Side-chain edits in a minibinder against a bacterial corrinoid adenosyltransferase

Target, corrinoid adenosyltransferase: MKREKIYTRKGDLGTTSLGTGERVNKTDLRTSAYGTVDELNSTLGAARAFSTNADTRKLLLKIQNKIMNMMSMLAAKEQILTPTISEMDIVGMEKSIDYFNQFLPPISNFIIPGNNKPGAMLDIARTTCRRAEREVLRLSETEIVDPIIHKFLNRLSDLLFVLERIEYLINKIPENFWKK

Starting binder, 76 residues: SEAEREAEENDAVEKEIALAAIAFALKLMDDVETEQSRKDDREVRALLKEADKTRGKPEYIEKGRKLIEAIRRAAQ

A model of the two together, with the target as the first chain:
């Protein structure tokens, strides 16, 4: 059997011999989505580490466990048949957001983040969560991705914003509004 | 002053509602929806609306404590 060269000059043109440009892009997109979700988990961990409220720490840890499940789902080639993230998780977050929004004063302008350490970390987690959602959506354009993943991330970013505001309220930290 | 003490009590009730709401959110992340949980949700939402109307007023203390009790029962 003749041994083919490991490379050919046609392969150097980036066609099928280097494992198609589409396949390389899919690997990059999946790695990017997984890595951003992993980064989100680290930012949630920072927010939890700075939080002094026991129930907030428990809530963030529970979310982090769901993010670990999400990372497993993103790493798998096949659909995980036993759901580890469900619509109940999303409904639970929605109900929590609705309670908090009814309770929190209305917002008339954008809030400048960073008024205390736990709030700063929650806001970093919020923006990282939004970036993770975009990366998952990009991956889903070319690969089958369970839509529960981006739904969870979308709702989580809203919950993290509300938790940041609750953090300021609990500690009597005034909010800084843009344009002031 | 009496106004300052009322404002402090209002703030304390508001903080306690927020803490109770976090505990309730923790429960909601694990909860299986039942007839009881739907009843609890309706009660908490109604009490929240009533308490919110009195924010910053003396009535908020009583309404807020009723809301806190309802949230804590629902979070058990």
């Amino acid at each position: 059997m003749k041994r083919e060269k490991i490379y050919t000059r046609k392969g150097d043109l980036g066609t099928t011999s280097l494992g198609t440009g589409e396949r390389v892009n899919k690997t990059d997109l999946r790695t990017s989505a997984y890595g951003t979700v992993d980064e989100l988990n680290s930012t949630l961990g920072a927010a939890r580490a700075f939080s002094t409220n026991a129930d907030t720490r428990k809530l963030l840890l529970k979310i982090q466990n769901k993010i670990m499940n999400m990372m497993s789902m993103l790493a798998a080639k096949e659909q995980i048949l036993t759901p580890t993230i469900s619509e109940m998780d999303i409904v639970g977050m929605e109900k929590s957001i609705d309670y908090f929004n009814q309770f929190l004063p209305p917002i008339s302008n954008f809030i400048i983040p960073g008024n205390n350490k736990p709030g700063a970390m929650l806001d970093i987690a919020r923006t990282t969560c939004r970036r993770a959602e975009r990366e998952v959506l990009r991956l889903s354009e070319t690969e089958i991705v369970d839509p529960i993943i981006h739904k969870f991330l979308n709702r989580l970013s809203d919950l993290l914003f509300v938790l940041e505001r609750i953090e300021y309220l609990i500690n009597k930290i005034p909010e800084n509004f843009w344009k002031k | 002053s009496e106004a300052e003490r009322e404002a402090e009590e209002n703030d304390a009730v508001e903080k306690e509602i927020a803490l109770a709401a976090i505990a309730f959110a923790l429960k909601l992340m694990d909860d299986v929806e039942t007839e009881q949980s739907r009843k609890d949700d309706r009660e908490v939402r109604a009490l929240l609306k009533e308490a919110d109307k009195t924010r910053g007023k003396p009535e908020y203390i009583e309404k807020g404590r009723k809301l806190i009790e309802a949230i804590r029962r629902a979070a058990q």

The site is mostly helical. The target presents aromatic Tyr99, Phe100 and Phe103, aliphatic Leu59, Ile166, Leu169 and Ile170, and charged residues including Lys62 and Lys95. The binder lays its first helix across this surface, with its second beside Tyr99.

All structures and changes in binding described here are predicted, not measured. Each mutant is made from, and compared with, the best design so far, called the reference.

Problem: Does changing binder valine 32 to methionine, in a loop, bring about stronger binding than the starting design's?

Solution: No, predicted binding is about the same. Either side chain only grazes target Met88, so the added length finds no new partner. The starting design remains the reference.

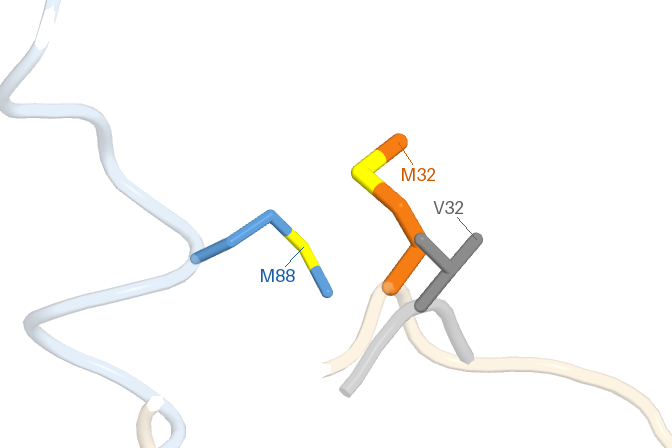
Binder valine 32 (gray) to methionine (orange), with target Met88 (blue). Here and below, any dashes link polar atoms that lie close in one sampled model; some don't hold up in repeat predictions, and the text doesn't count them.

Problem: After the edit of aspartate 52 to methionine in helix 2, how does the binder compare with the reference?

Solution: It is predicted to bind better. Aspartate hardly reaches target Gln102 and Phe103, whereas methionine rests against Phe103. A flexible nonpolar chain probably suits that ring better than a carboxylate does. This mutant becomes the reference.

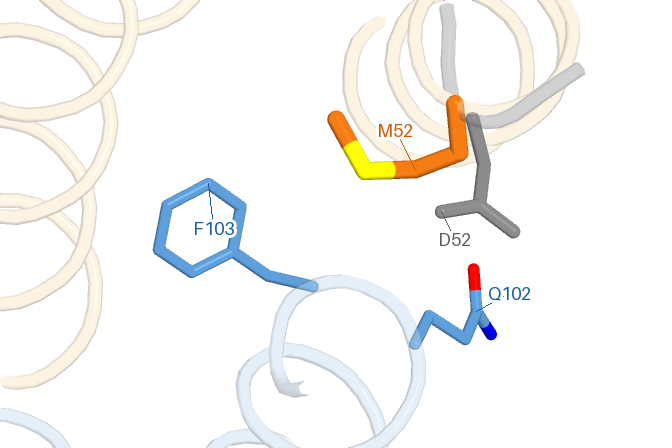
Binder aspartate 52 to methionine, with target Gln102 and Phe103.

Problem: Is there any binding benefit from changing binder isoleucine 71 to tryptophan, in helix 3?

Solution: Yes, a predicted benefit. Isoleucine only brushes target Tyr99, while tryptophan lies against both Tyr99 and Phe103. The large indole seems to span the gap between helix 3 and these rings. Trp71 joins Met52 in the reference.

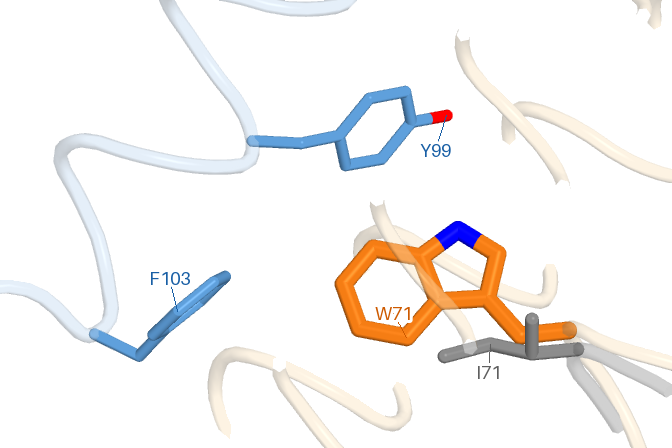
Binder isoleucine 71 to tryptophan, with target Tyr99 and Phe103.

Problem: Do the binder edits glutamate 33 to arginine, in a loop, and aspartate 41 to asparagine, in helix 2, together strengthen binding?

Solution: No, modelled binding roughly matches the reference. Arg33 stays against target Met88 but gives up glutamate's salt bridge to target Lys95. Asn41 preserves aspartate's hydrogen bonding to target Tyr99. The bridge appears dispensable, although the edits could offset each other. Neither is kept.

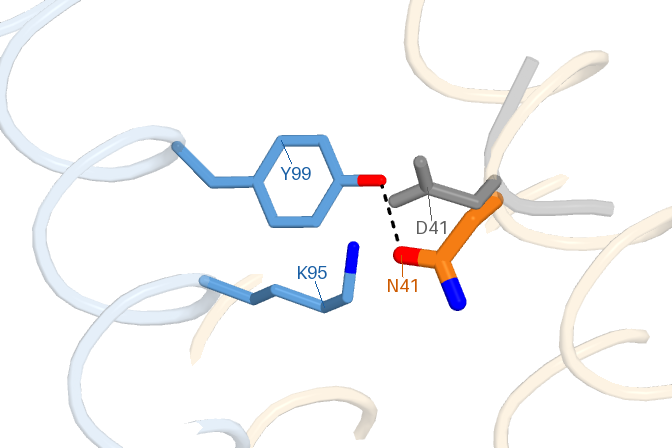
Binder aspartate 41 to asparagine, with target Lys95 and Tyr99.

Problem: Following alanine 18 to phenylalanine in helix 1, how does the binder fare against the reference?

Solution: It is expected to bind worse. Alanine sits against target Phe103, Ile166 and Ile170. Phenylalanine keeps Phe103 and Ile170 but trades Ile166 for Leu169, and binder Asp41 loses a backbone hydrogen bond with target Tyr99. The rigid ring may be the wrong shape for this nonpolar patch. The edit is dropped.

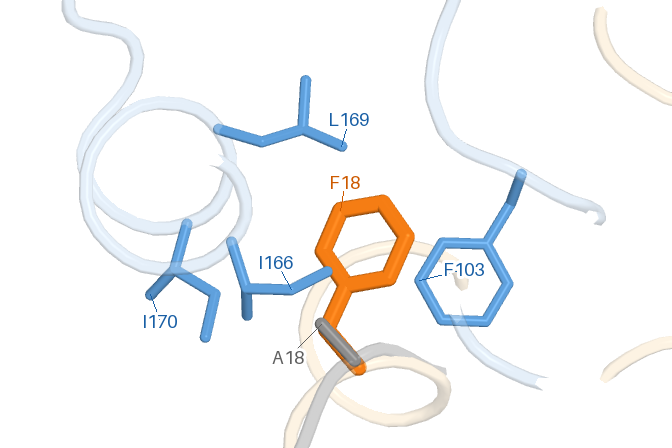
Binder alanine 18 to phenylalanine, with target Phe103, Ile166, Leu169 and Ile170.

Problem: Does the binder gain anything from isoleucine 22 to lysine, in helix 1?

Solution: No, the edit is a large predicted liability. Isoleucine fits against target Asp55, Thr56, Phe100 and Ile166. Lysine retains the last two and hydrogen bonds to Thr56, but forms no salt bridge with Asp55. Binder Ala21 and Trp71 also lose contact with target Phe103. The likely cost is an unpaired charge in largely nonpolar surroundings. Ile22 stays.

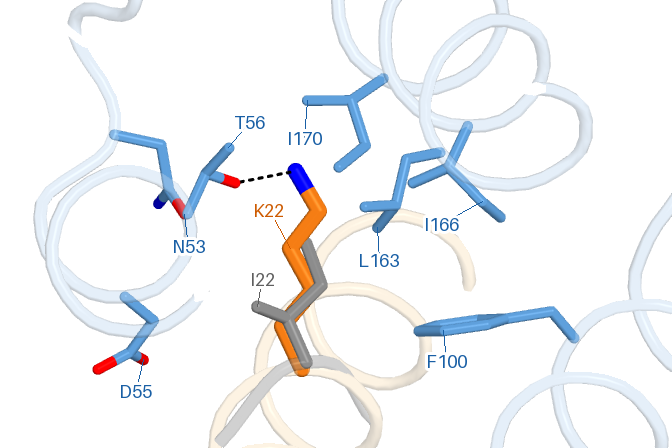
Binder isoleucine 22 to lysine, with target residues including Asp55, Thr56, Phe100 and Ile166.

Problem: Does changing binder valine 44 to tryptophan, in helix 2, produce stronger binding?

Solution: No, computed binding is about level with the reference. Both side chains lean on target Tyr99, and the larger one reaches nothing further. Elsewhere, contacts are both gained and lost. Val44 is retained.

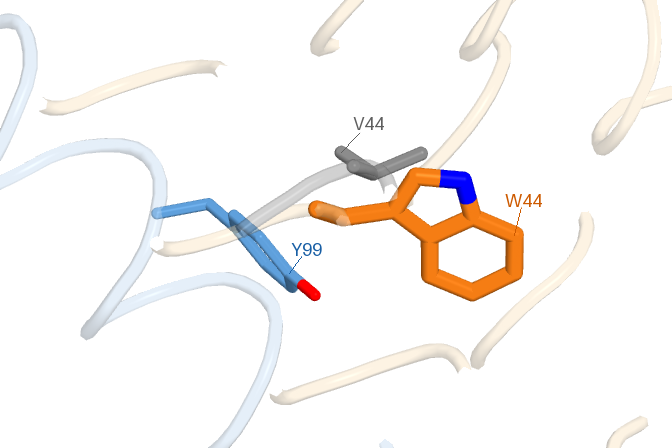
Binder valine 44 to tryptophan, with target Tyr99.

Problem: With alanine 18 to leucine and leucine 26 to alanine, both in helix 1, how does the binder compare with the reference?

Solution: It is predicted to bind far better. Leu18 keeps alanine's contacts with target Phe103, Ile166 and Ile170 and adds Leu169. Ala26, though smaller than leucine, still meets target Lys58, Leu59 and Lys62. Binder Ile22 and Ala25 now reach target Leu59, and Ile22 exchanges target Ile166 for Leu163.

Leucine may fit at position 18 where phenylalanine cannot, and less bulk at 26 may let the helix settle closer. Neither edit is tested alone, so the credit belongs to the pair. Both enter the reference.

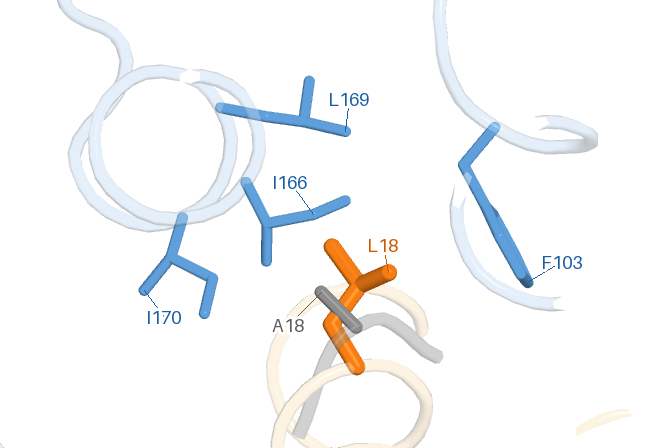
Binder alanine 18 to leucine, with target Phe103, Ile166, Leu169 and Ile170.

Problem: Is there any benefit in changing binder methionine 52 to aspartate, the starting residue at this helix 2 position?

Solution: None; it is a predicted liability. Methionine's contact with target Phe103 disappears, and aspartate only skims target Gln102. Binder Arg55 also shifts its hydrogen bond from the backbone of Phe103 to that of Gln102. Methionine is thus favored in two different backgrounds, and it stays.

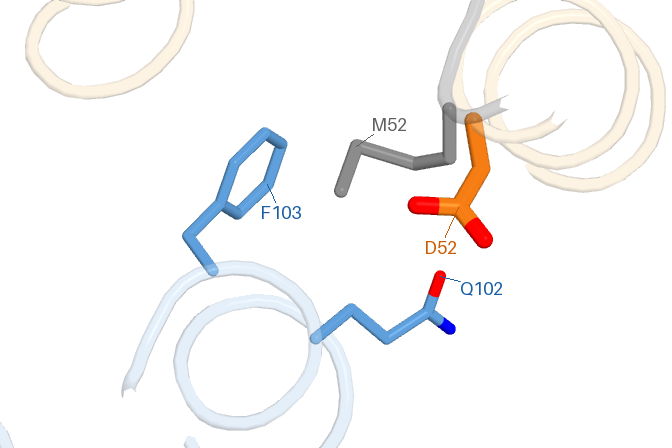
Binder methionine 52 to aspartate, with target Gln102 and Phe103.

Problem: Does alanine 21 to leucine, in the binder's first helix, lead to stronger binding?

Solution: No, predicted binding is much the same. Alanine touches target Phe100, and leucine adds Tyr99. An extra contact does not necessarily bring an advantage. The reference is unchanged.

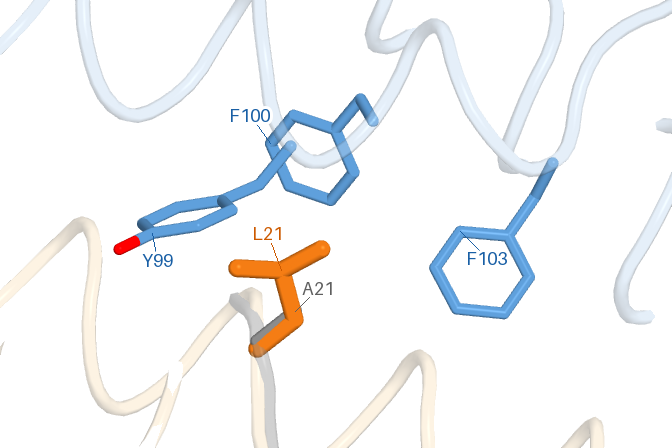
Binder alanine 21 to leucine, with target Tyr99, Phe100 and Phe103.

Problem: After the loop edit glutamate 33 to aspartate, where does the binder stand relative to the reference?

Solution: It binds comparably in the model. Glutamate scarcely meets target Met88 in this reference, while the shorter aspartate sits against it. The charge is conserved, and the closer contact seems to matter little. Glu33 stays.

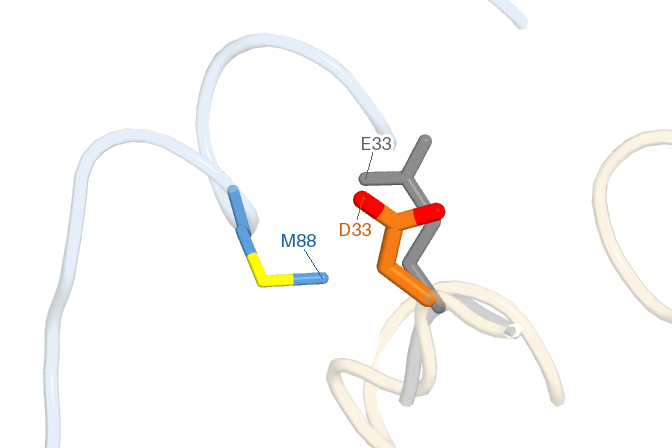
Binder glutamate 33 to aspartate, with target Met88.

Problem: Does binding benefit from changing binder phenylalanine 24 to tyrosine, in helix 1?

Solution: Neither benefit nor harm is predicted. Both rings rest on target Tyr99, and the added hydroxyl finds no hydrogen bond to the target. The edit is not carried forward.

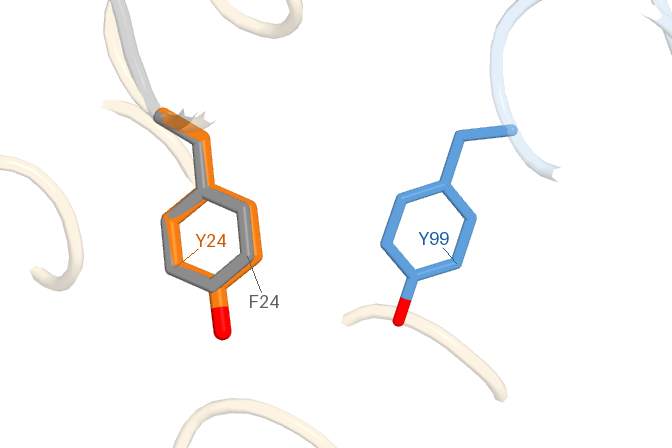
Binder phenylalanine 24 to tyrosine, with target Tyr99.

Problem: Does changing binder aspartate 11 to glutamine, in helix 1, tighten binding?

Solution: No, it is expected to roughly match the reference. Both residues lie against target Lys172, with glutamine making a hydrogen bond in place of aspartate's salt bridge. A neutral polar partner apparently serves about as well. Asp11 remains.

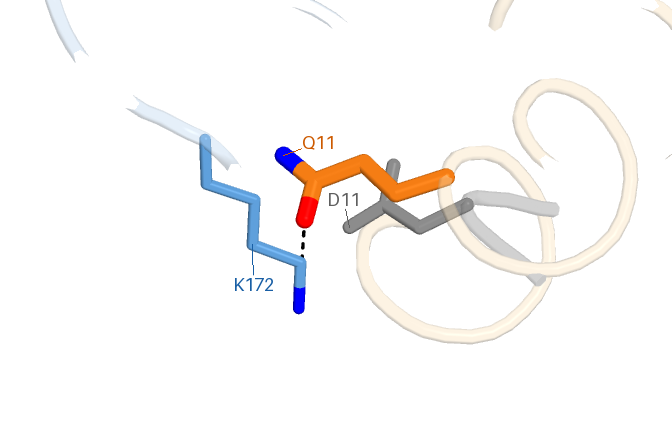
Binder aspartate 11 to glutamine, with target Lys172.

Problem: Following alanine 25 to glycine in helix 1, how does the binder compare with the reference?

Solution: Its predicted binding is comparable. Alanine presses on target Leu59, whereas glycine only brushes Leu59 and Ser96. New contacts, from binder Leu19 to target Ile170 and binder Met29 to target Asp89, may compensate for the missing methyl group. Ala25 is kept.

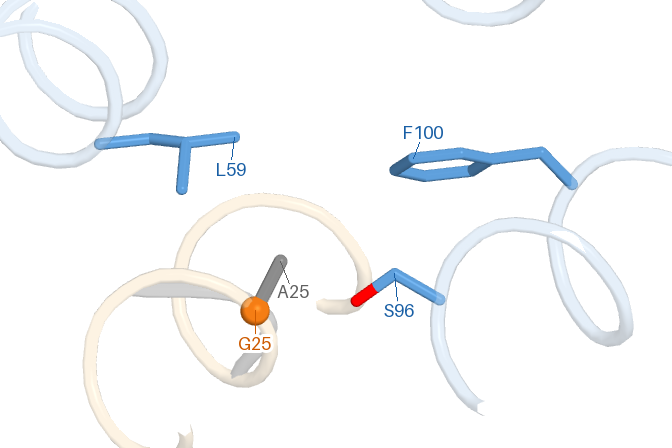
Binder alanine 25 to glycine, with target Leu59, Ser96 and Phe100.

Problem: Is anything gained by changing binder alanine 21 to valine, in helix 1?

Solution: The prediction shows little gain or loss. Valine meets target Phe100 just as alanine does. Together with the leucine mutant, this suggests a position tolerant of several aliphatic sizes. The reference stands.

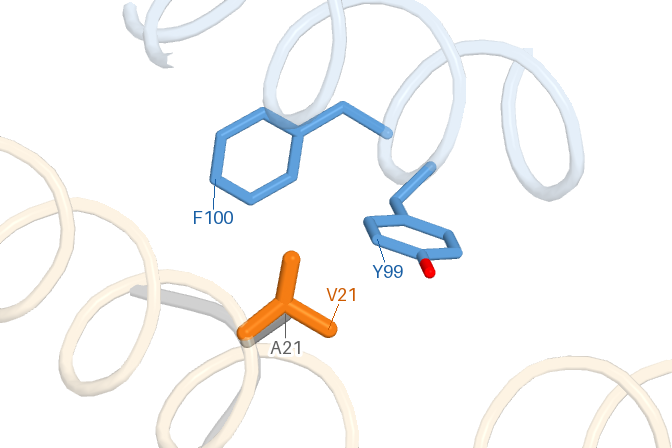
Binder alanine 21 to valine, with target Tyr99 and Phe100.

Problem: Do the binder edits alanine 25 to leucine, in helix 1, and aspartate 31 to arginine, in the following loop, bring about stronger binding?

Solution: No, predicted binding weakens. Leu25 keeps alanine's contact with target Leu59 and extends to Met93, Ser96 and Leu159. Asp31 forms a salt bridge with target Lys66 and touches Met88, though it lies near the like-charged Asp89; Arg31 makes no lasting target contact. Binder Ala26 and Leu28 also lose their respective contacts with target Lys58 and Lys95, and binder Asp41 loses its hydrogen bond to target Tyr99. Crowding by leucine, the lost bridge or both could be responsible. Neither edit is kept.

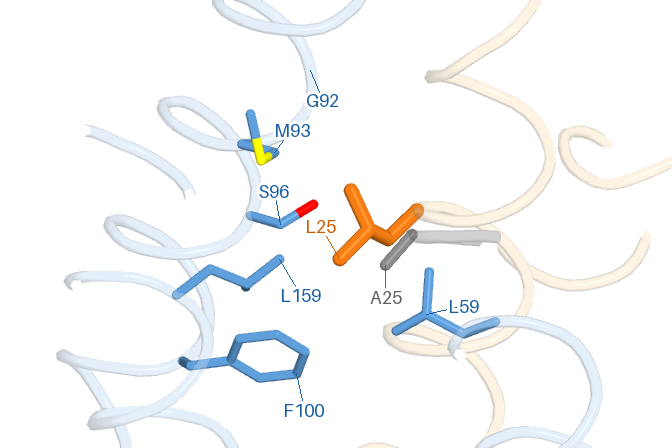
Binder alanine 25 to leucine, with target residues including Leu59, Met93, Ser96 and Leu159.

The best design overall combines alanine 18 to leucine, leucine 26 to alanine, aspartate 52 to methionine and isoleucine 71 to tryptophan. It is predicted to bind far better than the start, and its interface is modelled with confidence.

Final binder: SEAEREAEENDAVEKEILLAAIAFAAKLMDDVETEQSRKDDREVRALLKEAMKTRGKPEYIEKGRKLIEAWRRAAQ

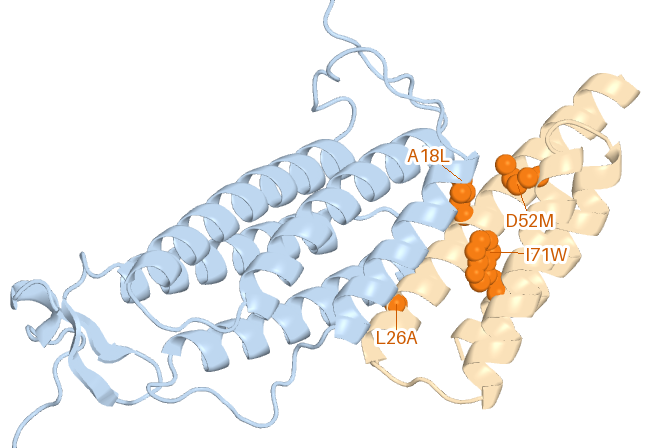
The final complex, with the target pale blue, the binder pale orange and side chains that differ from the start as orange spheres.

Against this target, the predictions favor well-fitted nonpolar side chains over the aromatic and aliphatic surface. In binder helix 1, they favor Ile22 against target Leu59, Phe100 and Leu163, and the pairing of Leu18, against target Phe103, Ile166, Leu169 and Ile170, with a small Ala26. From the other helices, they favor flexible, nonpolar Met52 on target Phe103 and large, aromatic Trp71 on target Tyr99. Around this core, the best model has binder Asp30, Asp31 and Asp41 paired with target Lys62, Lys66 and Lys95, although no mutant isolates the value of those bridges.

In the binder, the predictions argue against lysine at 22, aspartate at 52, phenylalanine at 18, and leucine at 25 combined with arginine at 31. They change little with the edits tried at 11, 21, 24, 32, 33, 41 and 44, or with glycine at 25. Overall, they favor keeping charge out of the nonpolar core and adding bulk only where its shape suits the target.